User: An aspartate sits in a loop just past an exposed strand of my target, a VOC family protein from Bacteroidota. How does my 86-residue minibinder meet this site?

Target: MNVEVFERPTNYVTKKMKFAPVLTIPNGVTDVSFYEKAFGAFELRRFGNDDGSVHVAEFQLDEDTLFHLHESTNRSSQSPSSAGTTTVTIGLFVDDVDAFMEKAKAAGAVVVSPAQDYDYGYRQGNVVDPFGHNWQIQKAI

Starting binder: MLSVEELYNKILEILKEGGSYKEEDDGYILKLYKEDDTVKAEVYKIINPETGETHLKMSLRMTEETARANVELIVKDMENKAFSPF

The two are predicted to dock like this:
Amino acid sequence: MNVEVFERPTNYVTKKMKFAPVLTIPNGVTDVSFYEKAFGAFELRRFGNDDGSVHVAEFQLDEDTLFHLHESTNRSSQSPSSAGTTTVTIGLFVDDVDAFMEKAKAAGAVVVSPAQDYDYGYRQGNVVDPFGHNWQIQKAI
Amino acid sequence: MLSVEELYNKILEILKEGGSYKEEDDGYILKLYKEDDTVKAEVYKIINPETGETHLKMSLRMTEETARANVELIVKDMENKAFSPF
């Protein structure tokens, strides 16, 4: 029984790590305002291609939470909308699931699972953004 | 084109008093303006000077704390005509 693994002193873990996913979008996209309208995200930086499309954009959800959008570079970095599927669902913990999902829908998201209370102690719903990324909107209840 | 120090001071002025700044330099347009509690910088490439068509090459949101580094980036990238996120 490896009980000592749970008793490691936390004082020798001195490194910080930040998590910032990069979401692939199609080539030629010029409008990524969905994330500001739906999530209240702040676009901190954007770099554009010569044709005016987005090469990369950096969004801030809060002081310590960032994500990026990056245009497709090949088949291994396709957007979910181009690939026809996704293998990742991104969770957002919010104050009011119902209001958040209505705001996301008004901004262009498709509701794929309505807000419901689940036995494991969460109210959850899922939306898909204009580029096919799946977002689970949730709050512990 | 204003220098790093001059642009930095312009950004501080816009943060405190609002307003905007616009400059055209060698095929690019720099715009600075207040947006909420930040200053937004936008750099446009002039695609067709006869029609006025431009495309956005870079934008940055700056606070007082981040302004110096971002101004240095803006000036460097405009001088090099190369806008890379990294």
């Amino acid at each position: 029984m490896n009980v000592e693994v749970f008793e490691r002193p936390t004082n020798y873990v001195t490194k910080k790590m930040k998590f910032a996913p990069v979401l692939t979008i199609p080539n030629g996209v010029t409008d990524v305002s969905f994330y500001e309208k739906a999530f209240g995200a702040f676009e901190l930086r954007r770099f554009g291609n010569d044709d005016g499309s987005v090469h990369v954009a950096e969004f801030q959800l809060d002081e310590d939470t960032l994500f990026h959008l990056h245009e497709s570079t090949n088949r291994s970095s396709q957007s979910p909308s181009s690939a026809g599927t996704t293998t990742v669902t991104i969770g957002l913990f919010v104050d009011d699931v119902d209001a958040f999902m209505e705001k996301a829908k008004a901004a262009g998201a498709v509701v794929v699972s309505p807000a419901q209370d689940y036995d494991y102690g969460y109210r959850q719903g899922n939306v898909v953004d204009p580029f096919g990324h799946n977002w689970q909107i949730q709050k512990a209840i | 084109m204003l220098s790093v120090e001059e642009l930095y001071n312009k950004i501080l002025e816009i943060l405190k008093e609002g307003g905007s700044y616009k400059e055209e330099d060698d095929g690019y347009i720099l715009k600075l303006y207040k947006e909420d509690d930040t200053v937004k910088a936008e750099v446009y490439k002039i695609i067709n000077p006869e029609t006025g068509e431009t495309h956005l090459k870079m934008s940055l949101r700056m606070t007082e704390e981040t302004a110096r580094a971002n101004v240095e980036l803006i000036v460097k990238d405009m001088e090099n005509k190369a806008f890379s996120p990294f």

Advisor: All the structures and outcomes discussed here are computed, and none is measured. The binder's fourth strand pairs with the target's strand: Lys57, Ser59 and Arg61 form backbone hydrogen bonds with target Gly48, Arg46 and Leu44, respectively. Binder Lys45 and Lys57 form salt bridges with that aspartate, Asp50. Each step is compared with the parent sequence, the best design up to that point.

User: Binder Lys57 bonds to target Gly48 and Asp50. What does Lys57Phe do?

Advisor: It is predicted to be harmful, so the parent sequence stays. The binder can no longer be placed reliably. A likely reason is that phenylalanine offers neither a charge for Asp50 nor a side-chain hydrogen bond for Gly48.

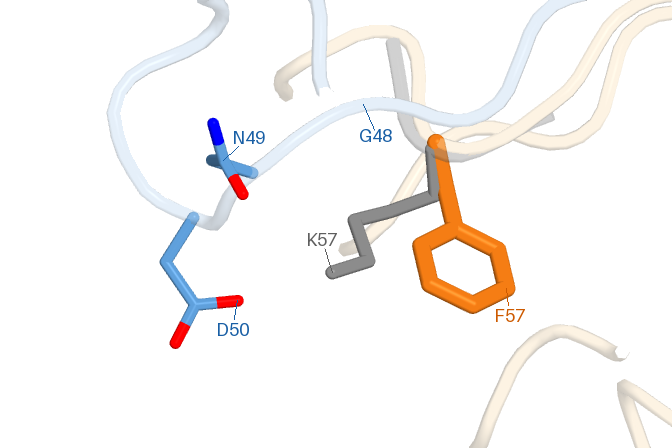
Lys57Phe, with the old side chain in gray, the new one in orange, and target Gly48, Asn49 and Asp50 in blue. Throughout, dashed lines are the polar contacts of just the one model drawn; a bond that most other predictions lack is treated as absent in the text.

User: What about Lys16Ser/His55Lys/Pro85Thr? Lys16 has no lasting target contact, binder His55 hydrogen-bonds to the backbone of target Asp50 and Gly52, and Pro85 rests on target Phe47, His55 and Val56.

Advisor: The modelled interface deteriorates, and the set is dropped. No dependable pose emerges. Disturbing either the loop contacts or the nonpolar packing could be responsible.

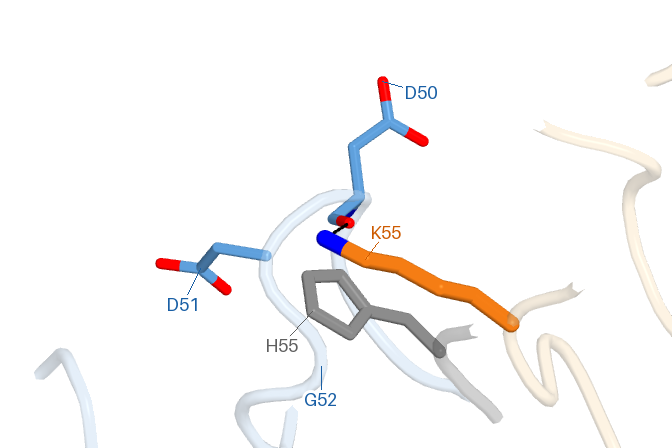
His55Lys beside target Asp50, Asp51 and Gly52.

User: And Ser20Ala/Asp25Ser/Pro85Ile? Of these, only the proline touches the target.

Advisor: The combination is predicted to be harmless but brings no gain, so it is not kept. Ile85 lies against target Phe47 and Val56, and binder Leu60 and Leu73 also reach Phe47, while binder His55 stops packing against Asp50. These changes may cancel out.

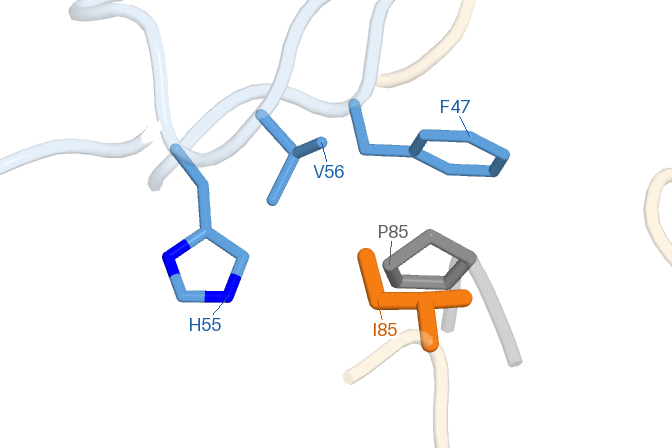
Pro85Ile with target Phe47, His55 and Val56.

User: How does Asp25Ser/Ile47Met/His55Gln fare? Binder Asp25 makes no steady contact, Ile47 grazes target Asp50, and His55 lies along the target loop from Asp50 to Gly52.

Advisor: The predicted effect is positive, and this becomes the parent sequence. Met47 packs against Asp50, Gln55 touches Gly52 without the histidine's hydrogen bonds, and Ser25 stays off the target. Flexible methionine may fit the loop better, but no single replacement can take the credit.

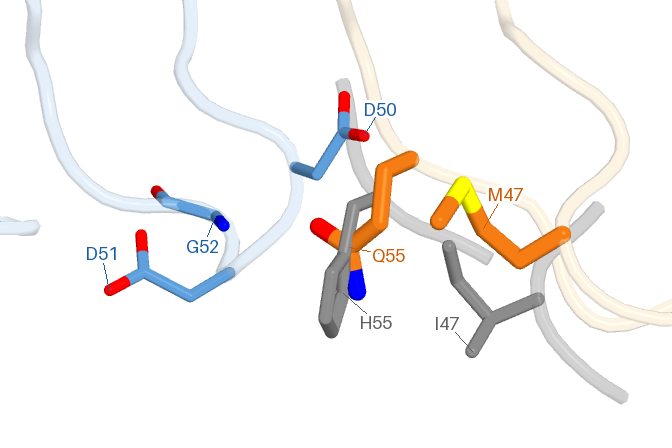
His55Gln and Ile47Met near target Asp50, Asp51 and Gly52.

User: Lys57Met/Leu60Ser/Asn70Trp changes the lysine that holds target Gly48 and Asp50, a leucine lying against target Arg45, and an asparagine that skims Arg45. What follows?

Advisor: A large predicted loss, so none is kept. The complex has no trustworthy arrangement. Losing the charge, shrinking the leucine and adding a bulky ring could each contribute.

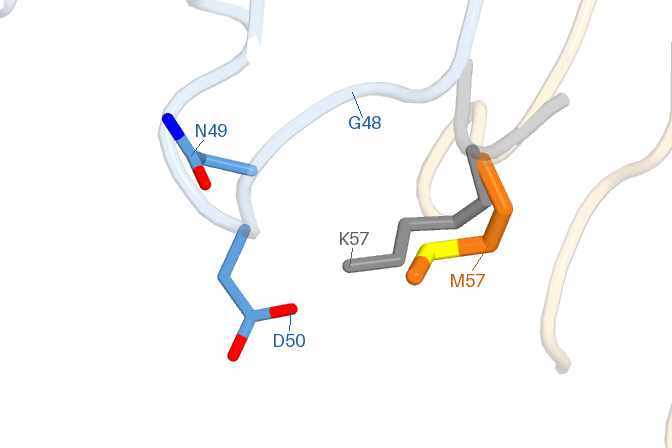
Lys57Met facing target Gly48, Asn49 and Asp50.

User: What of Gln55Ser/Lys57Tyr/Met58Phe? Gln55 touches target Gly52, Lys57 holds Gly48 and Asp50, and Met58 leans on target Phe47.

Advisor: The modelled interface deteriorates sharply, and the parent sequence stands. Again there is no reliable pose. Removing the charge at binder position 57 is a plausible cause, though the other replacements may add to it.

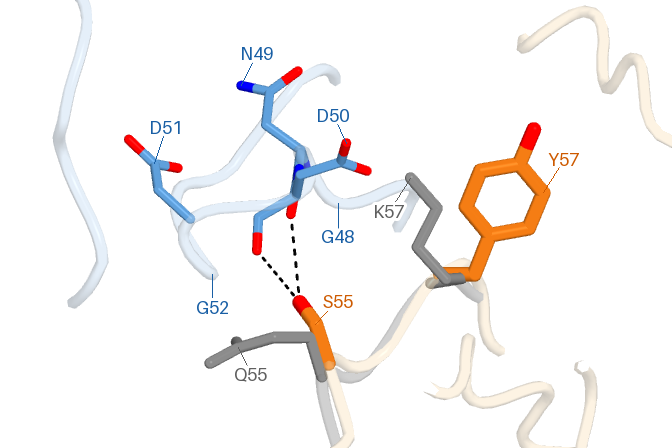
Lys57Tyr and Gln55Ser along target Gly48 through Gly52.

User: The binder's terminal Phe86 sits against target Arg45 and His68. What happens with Phe86Ile?

Advisor: The predicted effect is neutral, and phenylalanine stays. Ile86 makes no lasting contact, which suggests that the ring contributes little in this parent sequence.

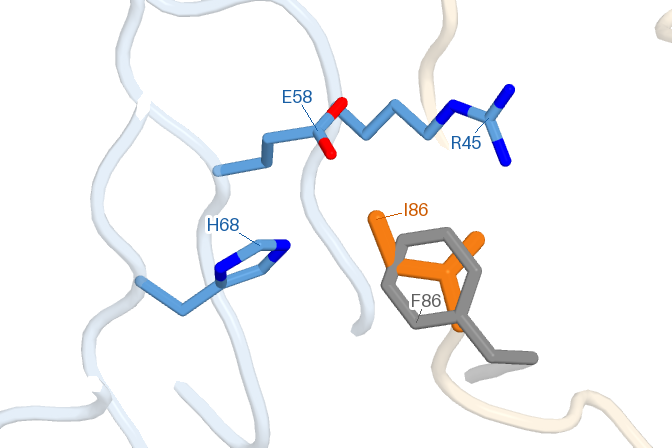
Phe86Ile with target Arg45, Glu58 and His68.

User: And Pro85Ile alone, where the proline meets target Phe47, His55 and Val56?

Advisor: It is predicted to be helpful and is carried forward. Ile85 packs against target Arg45, Phe47 and Val56, and binder Phe86 now reaches target Val22. A branched hydrophobic residue with a freer backbone may seat the tail better. The same replacement was part of a neutral set earlier, where it did not reach Arg45, so its value seems to depend on the surrounding sequence.

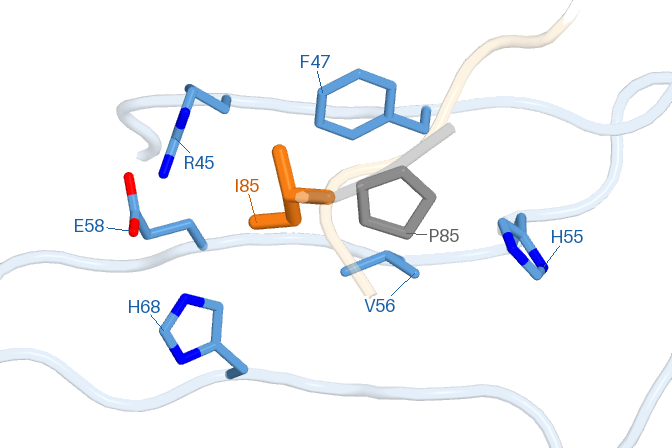
Pro85Ile among target Arg45, Phe47, His55 and Val56.

User: What does Lys57Arg do at the contact with target Gly48 and Asp50?

Advisor: It gives a predicted loss, so lysine stays. Arginine keeps the strand pairing and salt bridge but loses the side-chain hydrogen bond to Gly48's backbone, and Ile85 leaves target Arg45. New contacts from binder Leu60 to target Phe47 and binder Asn70 to Arg45 do not compensate. Lysine's shape apparently matters along with its charge.

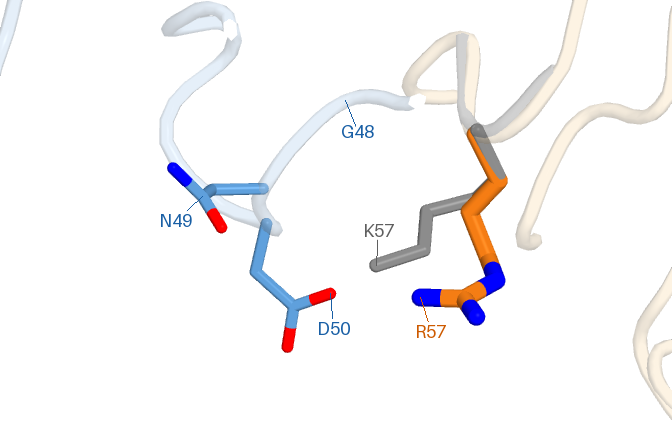
Lys57Arg next to target Gly48, Asn49 and Asp50.

User: How about Met47Lys/Gln55Asn/Phe86Tyr? Met47 and Gln55 both touch target Asp50, Gln55 also meets Gly52, and Phe86 now lies among target Val22, Val56, His68 and His70.

Advisor: The predicted effect is strongly negative, and the set is discarded. Lys47 only brushes Asp50, while Asn55 hydrogen-bonds to its backbone. Tyr86 gives up Val22 and His70, meets target Phe47 and hydrogen-bonds to target Arg45, which Ile85 no longer touches. The new hydrogen bonds may not repay the lost packing, though the replacements cannot be separated.

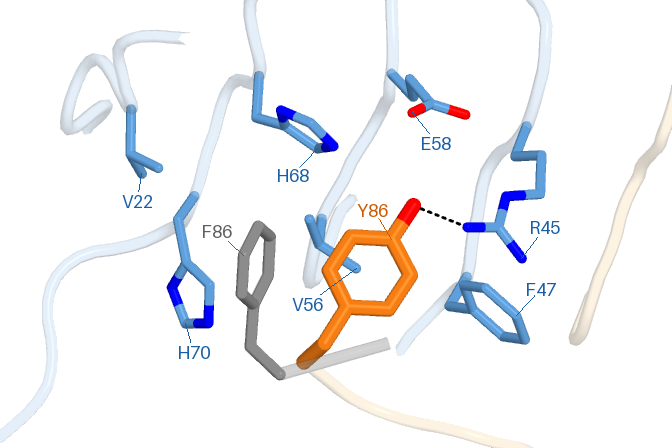
Phe86Tyr surrounded by target Val22, Arg45, Phe47, Val56, His68 and His70.

User: Binder Tyr44, in the third strand, has no steady contact with the target. What does Tyr44His do?

Advisor: It is predicted to be very harmful, so tyrosine stays. His44 makes no contact either, yet binder Lys45 and Met47 lose target Asp50, and Ile85 loses target Val56. The tyrosine probably supports the fold that positions those residues.

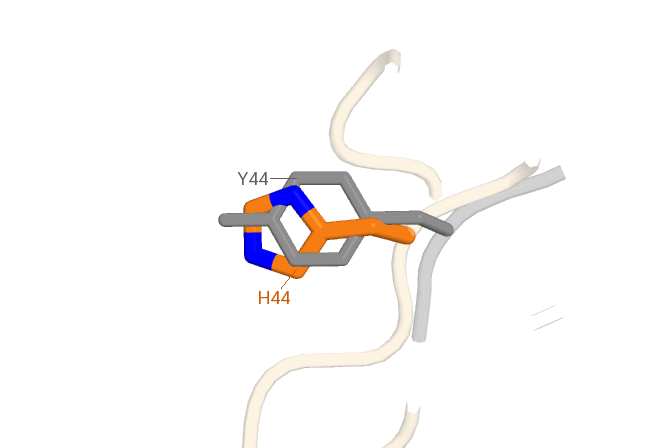
Tyr44His, with no target residue close enough to be drawn.

User: What comes of Phe86Pro, where the binder's ring nestles among target Val22, Val56, His68 and His70?

Advisor: The predicted effect is negative, and phenylalanine is retained. Pro86 only skims target Arg45, and binder Ile85 stops packing against that arginine. Proline is probably too compact to reach the ring's partners, and its rigid backbone may shift the tail. Isoleucine was tolerated here, but in an earlier parent sequence where the ring sat differently.

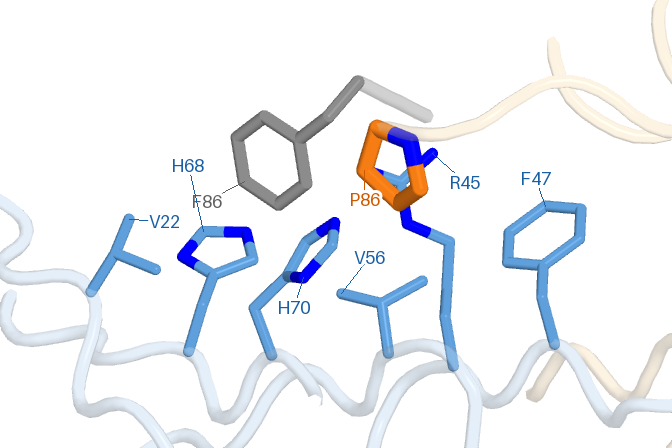
Phe86Pro with target Val22, Arg45, Phe47, Val56, His68 and His70.

User: And Ser59Lys/Arg61Lys/Ile85Val? Binder Ser59 pairs with the backbone of target Arg46, Arg61 pairs with target Leu44 and leans on target Phe42, and Ile85 covers target Arg45, Phe47 and Val56.

Advisor: This step is a large predicted loss, so the parent sequence stays. The binder's position on the target becomes uncertain. Lysines can in principle make the same backbone bonds, so the cause may be a poorer side-chain fit along the strand, the shorter reach of valine, or both.

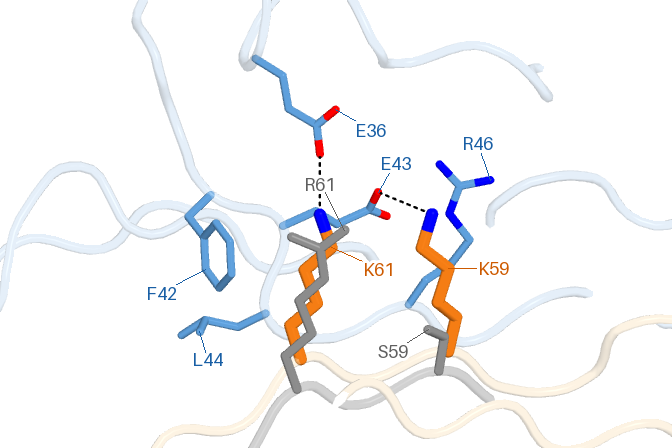
Arg61Lys and Ser59Lys opposite target Phe42, Glu43, Leu44 and Arg46.

User: Ala69Lys/Asn70Phe/Asn80Lys falls in the binder's second helix. Only Asn70 reaches the target, lightly, at Arg45. What is the result?

Advisor: The modelled interface deteriorates greatly, and the parent sequence is unchanged. None of the new residues holds a target contact, so the contacts do not explain a loss this large.

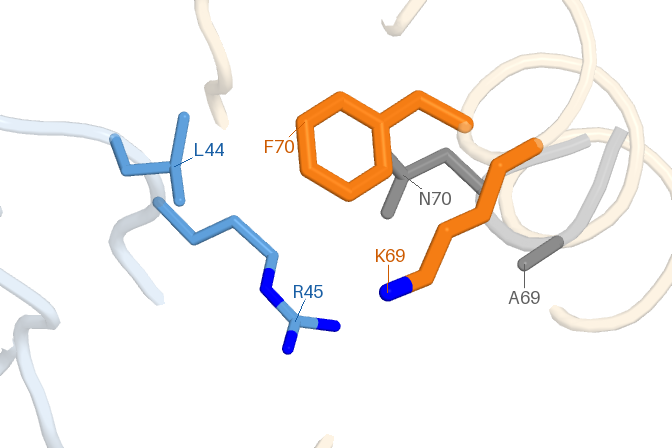
Asn70Phe and Ala69Lys with target Leu44 and Arg45.

User: Binder Thr38, in the third strand, has no regular partner on the target. What about Thr38Phe?

Advisor: The modelled interface improves, and Phe38 joins the parent sequence. Its ring settles against target Phe42, probably burying nonpolar surface that threonine is too short to reach.

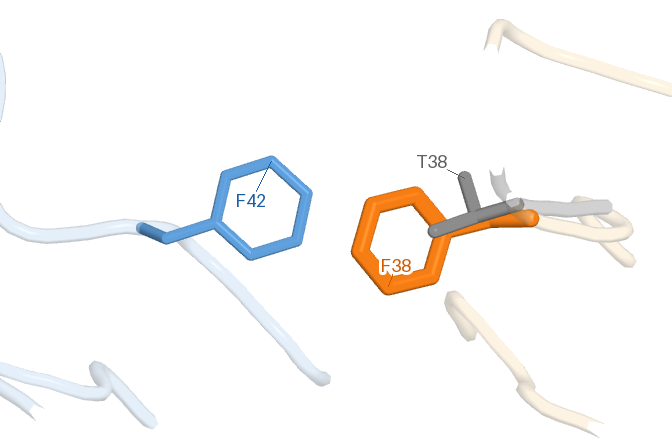
Thr38Phe beside target Phe42.

User: Binder Lys45 forms a salt bridge with target Asp50. How does Lys45Tyr fare?

Advisor: It brings a large predicted loss and is not kept. Tyr45 finds no stable partner. Binder Leu60 gains target Phe47, but Met47 and Gln55 come away from Asp50, and Lys57 loses its side-chain bond to Gly48. The salt bridge seems to steady the contacts around this loop.

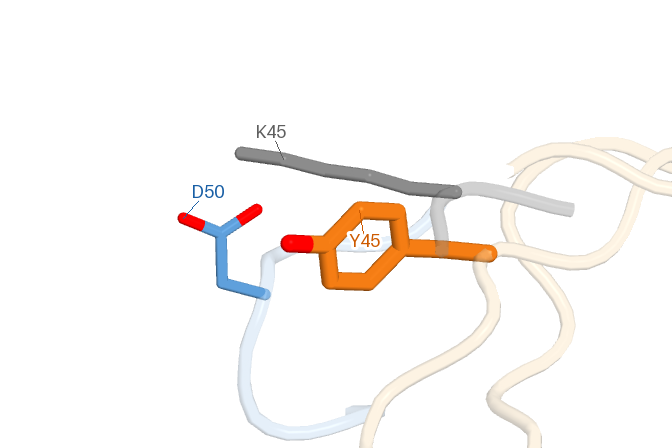
Lys45Tyr with target Asp50.

User: And Gln55Leu/Leu73Ile/Ser84Tyr? Gln55 touches target Asp50 and Gly52, Leu73 rests on target Phe47, and Ser84 hydrogen-bonds to target His55.

Advisor: The set is predicted to be very harmful and is dropped. Ile73 retains Phe47, but Leu55 loses Gly52, and Tyr84 merely grazes target Phe47 and His55. Binder Met47, Ile85 and Phe86 lose target Asp50, Arg45 and His68, respectively. A bulky tyrosine may displace the tail, and leucine may suit the polar loop poorly, but neither is tested alone.

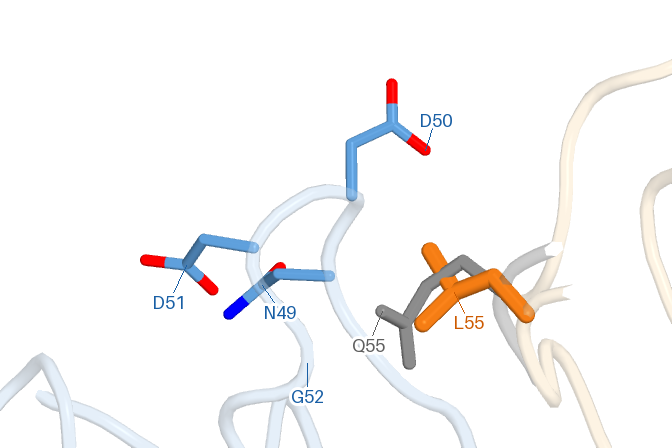
Gln55Leu alongside target Asn49, Asp50, Asp51 and Gly52.

User: Which design is best overall?

Advisor: The one carrying Asp25Ser/Thr38Phe/Ile47Met/His55Gln/Pro85Ile, a large predicted gain over the start, with a confidently modelled interface.

Its sequence: MLSVEELYNKILEILKEGGSYKEESDGYILKLYKEDDFVKAEVYKIMNPETGETQLKMSLRMTEETARANVELIVKDMENKAFSIF

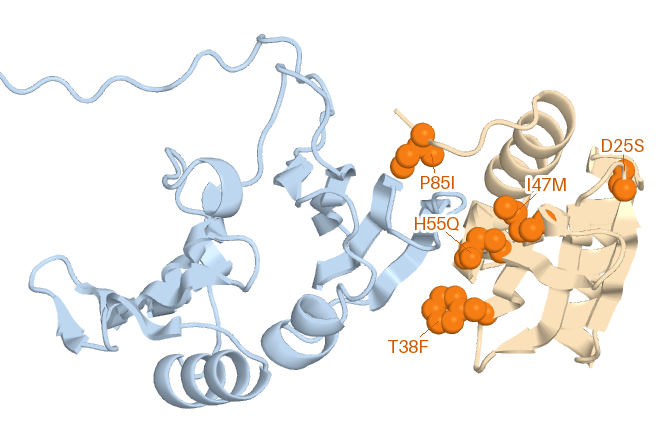
The whole final complex, with the target in pale blue, the binder in pale orange, and side chains that differ from the start as orange spheres.

User: So what does this target want from a binder?

Advisor: The predictions favor a strand that pairs with target Leu44, Arg46 and Gly48 through binder positions 61, 59 and 57. Around target Asp50, they favor lysines at binder positions 45 and 57, with Met47 and Gln55 alongside.

They also favor hydrophobic cover: Phe38 on target Phe42, Met58 and Leu73 on target Phe47, and Ile85 across target Arg45, Phe47 and Val56. In the tail, small, polar Ser84 bonds to target His55, and Phe86 reaches target Val22 once Ile85 is present.

They disfavor replacing either lysine, even with arginine at 57, putting proline at 86, and assuming that a residue without target contacts, such as binder Tyr44, is free to change.